# Designing a minibinder for tubulin-specific chaperone A

The starting design is a helical minibinder of 75 residues, modelled against tubulin-specific chaperone A from Carpediemonas membranifera. All structures and binding outcomes here come from computation, and none has been measured.

Target sequence: MEKQLKIKLGVVKRTTKDVYSYHKEVEEETAKLPSFTDEFKIKQQKESIAESKLMVRDSKKRLGTALAELKAMVSDNIAVETSEDGAEVKKAIKEAEEAIAME

Starting binder: SRRRRVLRLLALVKEVLRRVDSPDAALVKRNARQNAEQLARDGNIPQLIRMARKLISFLPDEEADYYFDRLDRIQ

Structure prediction before any mutation:
């Protein structure tokens, strides 16, 4: 597998996981918010939630860019598409699309 | 040692902070500048790792791979 294709595939796989991880962070941090009564801690928790929501949005944006680049590399290299490496790439593409579509 | 691991994580966060140049990272960079040293004083390795990962994700692909490798090597 070409070096640049490997790097982009890695970015897609890693960023896909990050989207799900940031979604989970938003959920967990939001669920904890009612348990805080101190005004300063409430403010800190709200800021953490805002950062996690930003990371969901920004990671989806970066994933979309990386995904488009990965697709272009595969399109330019038909031999990869029909190999065992191609199956790995197709799976990563499908999972990335699912992560981007998630609300 | 745990103290050495914390100091290496803090040093990595500071190094990546200097390298991240994306305007999209502004909030993450501000939060890291404000909180990184307190996390290190608290020995909060999981949060230092999460902070580093967020920052690294804004670097160009090859540079990000280099720093993710460095992060993985810190025990």
């Amino acid at each position: 597998m070409e070096k640049q294709l490997k790097i982009k595939l890695g970015v897609v796989k890693r960023t896909t996981k990050d989207v799900y991880s940031y979604h989970k962070e938003v959920e967990e941090e939001t669920a904890k918010l009612p348990s805080f009564t101190d005004e300063f801690k409430i403010k800190q928790q709200k800021e953490s939630i805002a950062e996690s929501k930003l990371m969901v949005r920004d990671s989806k944006k970066r994933l979309g860019t990386a995904l488009a680049e990965l697709k272009a590399m595969v399109s330019d290299n038909i031999a990869v598409e029909t190999s065992e490496d191609g199956a790995e790439v197709k799976k990563a593409i499908k999972e990335a699309e699912e992560a981007i579509a998630m609300e | 040692s745990r103290r050495r691991r914390v100091l290496r994580l803090l040093a990595l966060v500071k190094e990546v902070l200097r390298r991240v140049d994306s305007p999209d990272a502004a909030l993450v960079k501000r939060n890291a500048r404000q909180n990184a040293e307190q996390l290190a004083r608290d020995g909060n390795i999981p949060q230092l790792i999460r902070m580093a990962r967020k920052l690294i994700s804004f670097l160009p692909d090859e540079e990000a791979d280099y720093y993710f490798d460095r992060l993985d090597r810190i025990q």

The binder lies across the target's helices. From its second helix, L27 rests on target E51 and L54, and N31 hydrogen-bonds to E51. From the third, R53 pairs with target D18, K54 with E25 and E51, and F58 leans on M55. From the fourth, D61 pairs with target K8 and D65 with R14.

## Step 1: position 39

If L to A at position 39 were the only change, would binding stay the same?

No, it is predicted to increase. Neither side chain at this site in the binder's second helix makes lasting contact with the target, so the contacts do not explain the gain. A39 is carried forward.

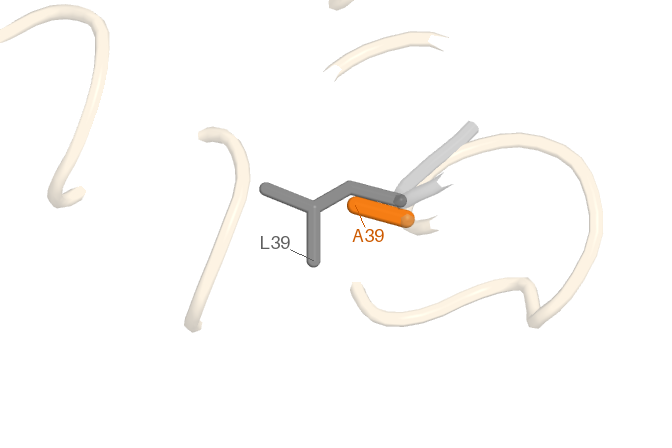
L to A at position 39, with the old side chain gray and the new one orange; target residues, blue in these close-ups, are too distant to appear. Each close-up shows one of several predicted models, with close polar atoms joined by dashes; the text follows the consensus of the predictions, so the two can differ.

## Step 2: position 54

Is it fair to say that K to R at position 54 improves on the best design so far?

No, predicted binding is weaker. Like lysine, arginine in this third-helix position lies against target Y22 and M55 and forms salt bridges with E25 and E51. It even adds a hydrogen bond to S52. Its broader tip may fit less comfortably, though the contacts show no clear cause. K54 stays.

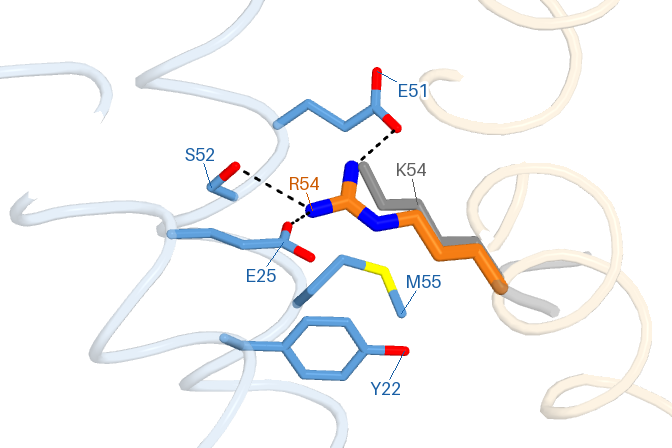
K to R at position 54, with target Y22, E25, E51, S52 and M55.

## Step 3: position 18

Would a variant with R to A at position 18 outcompete the best design so far?

Plausibly not, as they are modelled as evenly matched. This first-helix position has no persistent target contact before or after, which probably makes its charge dispensable. The replacement is not kept.

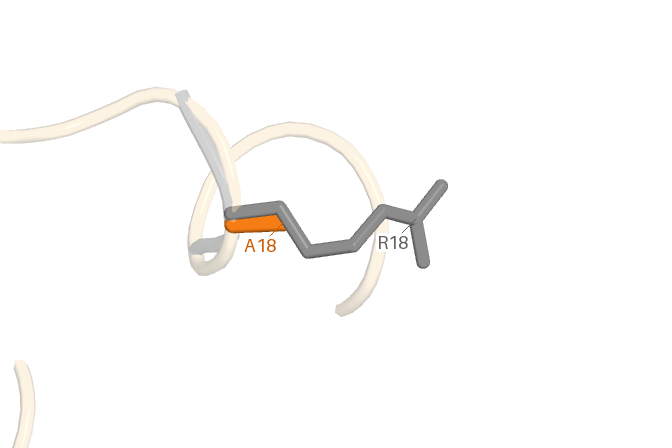
R to A at position 18, with no target residue close enough to draw.

## Step 4: position 50

Is there any binding benefit from R to I at position 50?

None, and the predicted loss is large. Binder R50, in the third helix, only grazes target E25. Isoleucine holds no contact, and the binder settles into a different pose. A positive charge near this acidic patch may help orient the binder more than so light a touch suggests. R50 stays.

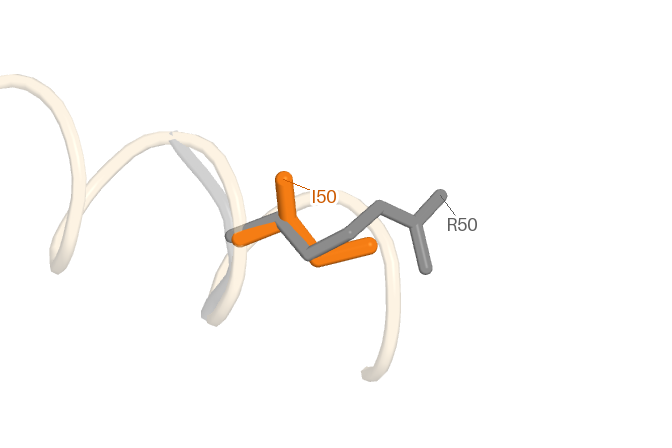
R to I at position 50, with the old binder laid onto the new pose and no target residue close enough to draw.

## Step 5: position 22

Is binding lower or higher after S to D at position 22?

Neither, as the prediction is essentially unchanged. This binder loop position does not steadily engage the target with either residue, so the added charge apparently finds no partner. S22 stays.

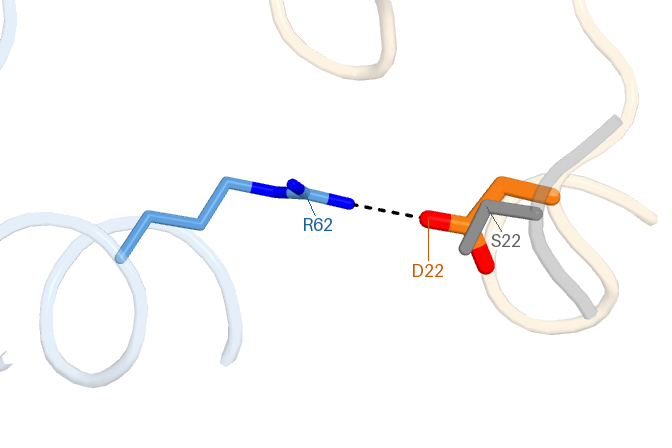
S to D at position 22, with target R62.

## Step 6: positions 31 and 54

If built, would a variant with N to Q at position 31 and K to R at position 54 beat the best design so far?

Probably not; it is predicted to fall far short. The longer glutamine still touches target E51 but loses asparagine's hydrogen bond to it. R54 keeps its salt bridges and again reaches S52, while binder F58 shifts from target D58 toward R62. R54 alone cost less, so Q31 probably adds to the damage. Neither is kept.

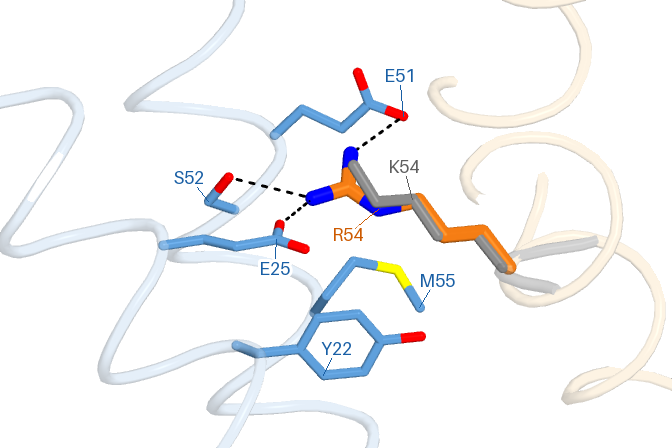
K to R at position 54 in the double variant, with target Y22, E25, E51, S52 and M55.

## Step 7: positions 27 and 68

With only L to F at position 27 and F to L at position 68 changed, would binding hold steady?

No, it is predicted to drop sharply. Binder L27 had nestled against target A50, E51 and L54, and F68 against R14. The variant has no reliable placement on the target. A ring may crowd position 27, or leucine may cover R14 poorly, but the effects cannot be separated. Both are dropped.

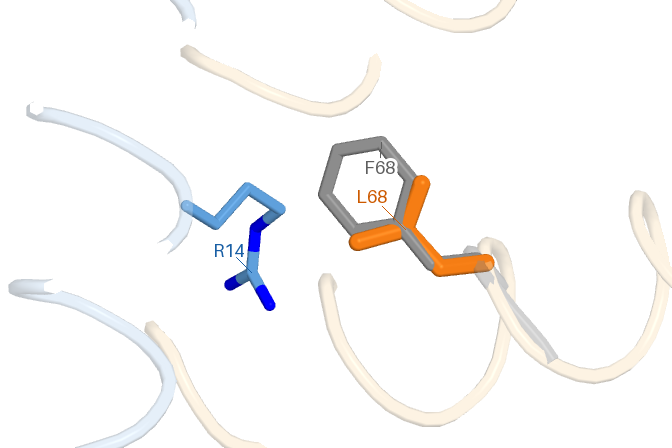
F to L at position 68 beside target R14, with the variant laid onto the earlier design's pose.

## Step 8: position 61

Can D to I at position 61 be called an improvement?

No, predicted binding is far weaker. Binder D61, in the fourth helix, forms a salt bridge with target K8 and rests on V11. Isoleucine only brushes them, and neighbouring binder E62 loses its hold on target Q4 and I7. The charge pairing apparently outweighs any repulsion between D61 and target E69. D61 stays.

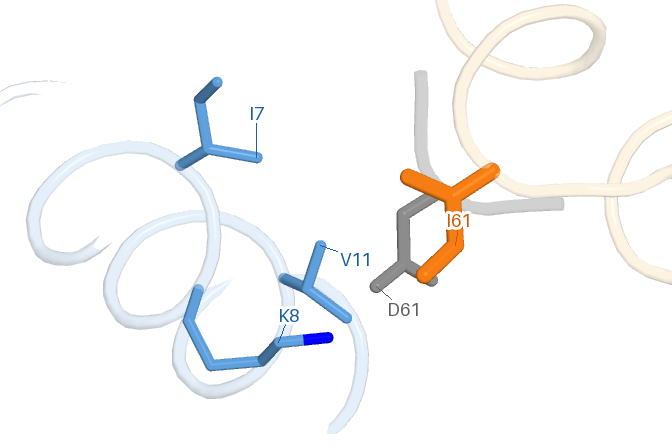
D to I at position 61, with target I7, K8 and V11.

## Step 9: positions 31 and 62

Would N to Q at position 31 with E to K at position 62 win the target from the best design so far?

No, it is expected to lose heavily. Binder N31 had hydrogen-bonded to target E51 and binder E62 to Q4, but now no dependable pose emerges. Lysine may be unwelcome near target K8, though Q31 could also be responsible. Neither is kept.

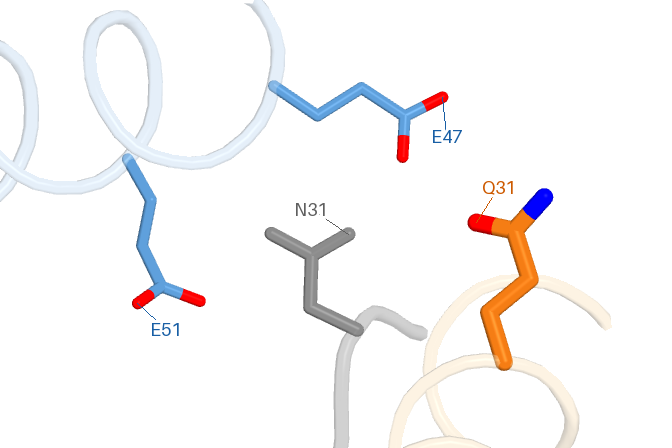
N to Q at position 31 beside target E47 and E51, with the variant laid onto the earlier design's pose.

## Step 10: positions 58 and 62

Does binding gain anything from F to L at position 58 with E to S at position 62?

No, the pair is a serious predicted liability. Binder F58 had covered target M55 and D58, while E62 reached Q4 and I7. Both new side chains are smaller and may leave gaps, but the pose is too uncertain to tell. Both are discarded.

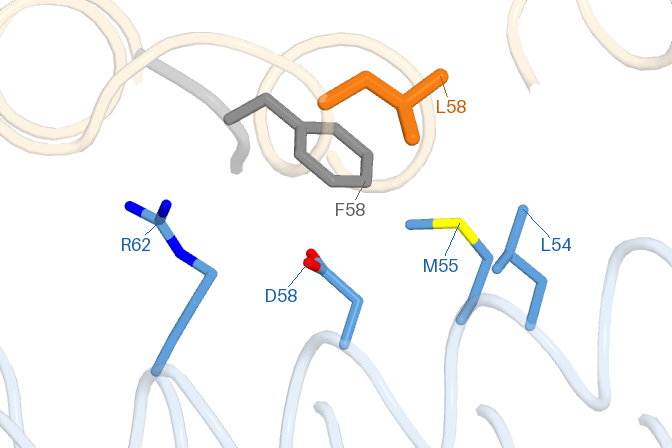
F to L at position 58, with target L54, M55, D58 and R62.

## Step 11: position 58

Does binding rise or fall after F to S at position 58?

It falls steeply in the prediction, and the binder has no convincing pose. Small, polar serine cannot supply the broad nonpolar face that phenylalanine lays on target M55 and D58. As the only replacement here, it points to F58 as an anchor. F58 stays.

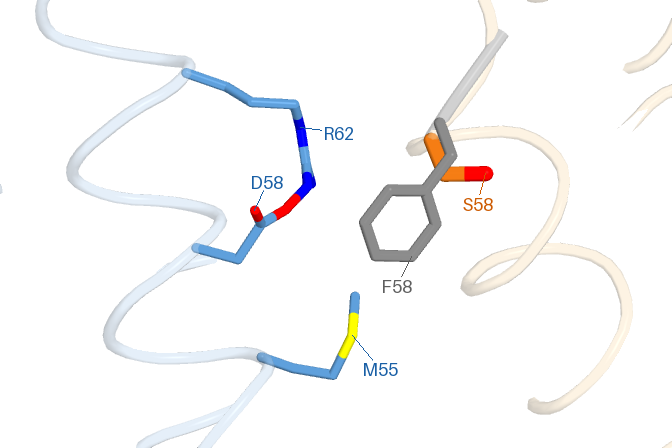
F to S at position 58 beside target M55, D58 and R62, with the variant laid onto the earlier design's pose.

## Step 12: positions 24 and 68

Would a binder made with D to K at position 24 and F to M at position 68 surpass the best design so far?

Probably not; it is modelled as far weaker. Binder D24 sits near the like charge of target D58, which lysine could complement, but target K61 is also nearby. Methionine removes the ring that lay on target R14. With no trustworthy pose, the cause remains open. Neither is kept.

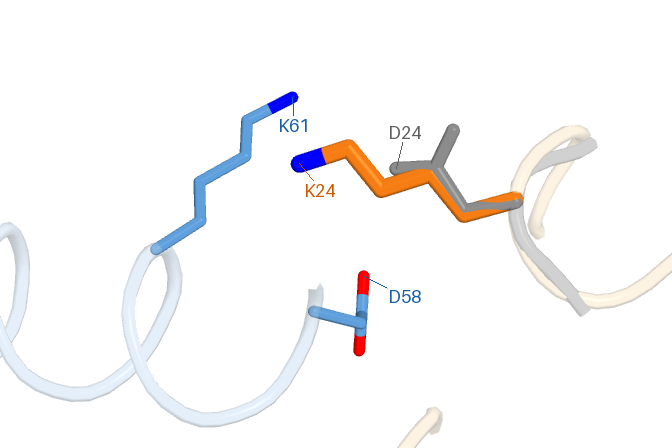
D to K at position 24 beside target D58 and K61, with the variant laid onto the earlier design's pose.

## Step 13: positions 27 and 58

If L to M at position 27 and F to M at position 58 were the only differences, would binding be unchanged?

No, a large decrease is predicted, and the placement becomes uncertain. Binder L27 and F58 had covered the target stretch from A50 to D58. Methionine is also nonpolar but more flexible, so shape may matter at one or both sites. The originals stay.

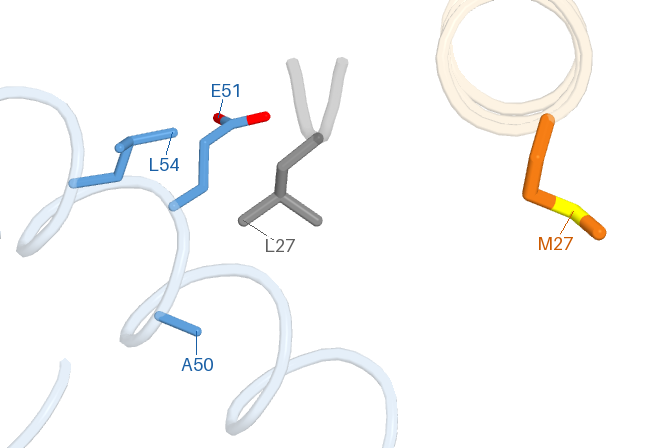
L to M at position 27 beside target A50, E51 and L54, with the variant laid onto the earlier design's pose.

## Step 14: positions 64 and 68

Do A to D at position 64 and F to D at position 68 make a better binder?

Yes, binding is predicted to improve. In the binder's fourth helix, A64 had hardly reached target R14, whereas D64 forms salt bridges with R14 and R62. D68 still lies against R14, as phenylalanine did, and adds a salt bridge. Binder L59 gains a backbone hydrogen bond to R62, while S57 gives up a hydrogen bond there and R53 comes close to the like-charged R14. Acids seem to suit this basic patch, though neither replacement can take sole credit. Both are carried forward.

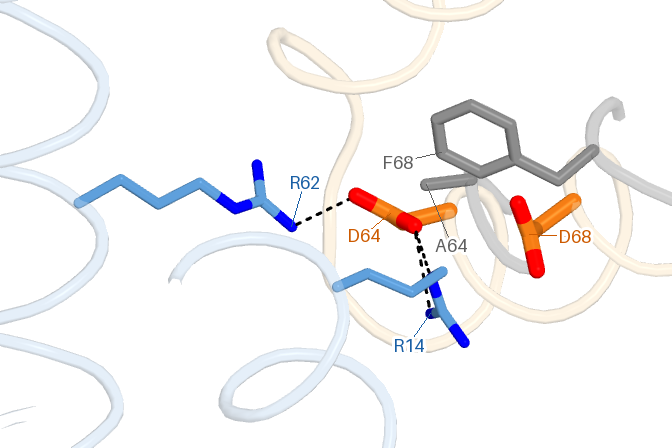
A to D at position 64 and F to D at position 68, with target R14 and R62.

## Step 15: positions 64 and 68

Could D to E at position 64 with D to F at position 68 outcompete the best design so far?

No, it is predicted to lose by a wide margin. Binder E64 keeps the salt bridge to target R14 but misses R62, and F68 touches R14 without pairing with its charge. The backbone bond from binder L59 to R62 also goes, and a new salt bridge from binder D24 to target K61 evidently does not compensate. Both aspartates stay.

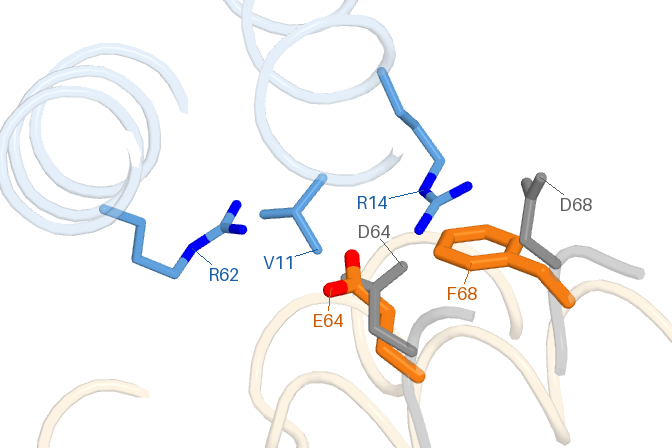
D to E at position 64 and D to F at position 68, with target V11, R14 and R62.

## Step 16: positions 64 and 65

Is there a benefit from D to E at position 64 with D to A at position 65?

No, predicted binding weakens. Binder E64 merely skims target V11, leaving R14 and R62. A65 gives up aspartate's contact with target I7 and its salt bridge to R14. Binder L59 and D61 also lose their links to R62. The charge network appears to loosen, though the blame cannot be divided. Neither is kept.

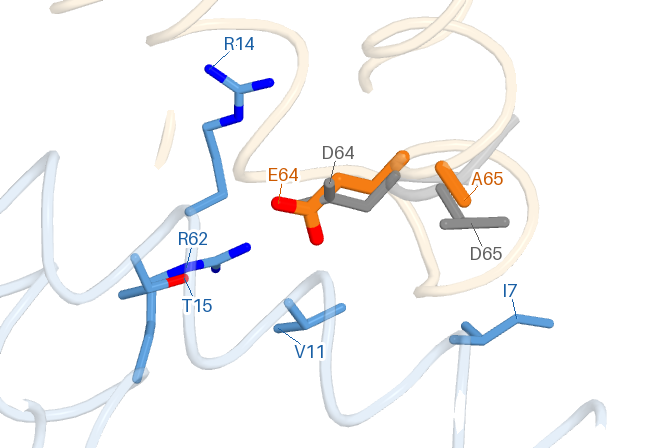
D to E at position 64 and D to A at position 65, with target I7, V11, R14, T15 and R62.

## What does this target want from a binder?

The best design overall comes from step 14 and carries A39, D64 and D68. It is predicted to bind better than the start, with a confidently modelled interface.

Final binder: SRRRRVLRLLALVKEVLRRVDSPDAALVKRNARQNAEQAARDGNIPQLIRMARKLISFLPDEEDDYYDDRLDRIQ

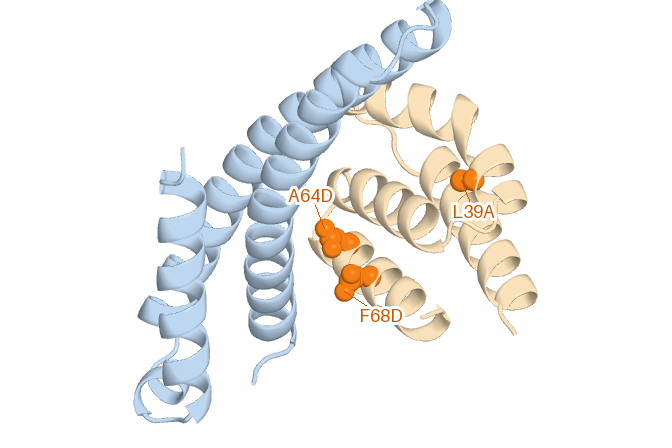
The final complex, with the target pale blue, the binder pale orange and the side chains that differ from the start as orange spheres.

The predictions favor acids on the binder's fourth helix, facing target K8, R14 and R62: aspartates at positions 61, 64, 65 and 68, with E62 reaching target Q4. Opposite target D18, E25 and E51, they favor the positive charges of binder R50, R53 and K54. Between these patches, binder F58 supplies a large nonpolar face for target M55. Binder L27 and N31 fit around target E51, although the evidence for them comes from paired replacements.

They disfavor isoleucine in place of the charges at binder positions 50 and 61, and shrinking F58 to serine. Keeping the chemistry while changing the reach also fares poorly, as with R54 and the variants containing Q31 or E64. Away from the interface, the predictions favor alanine at position 39 and are indifferent to the replacements tried at 18 and 22.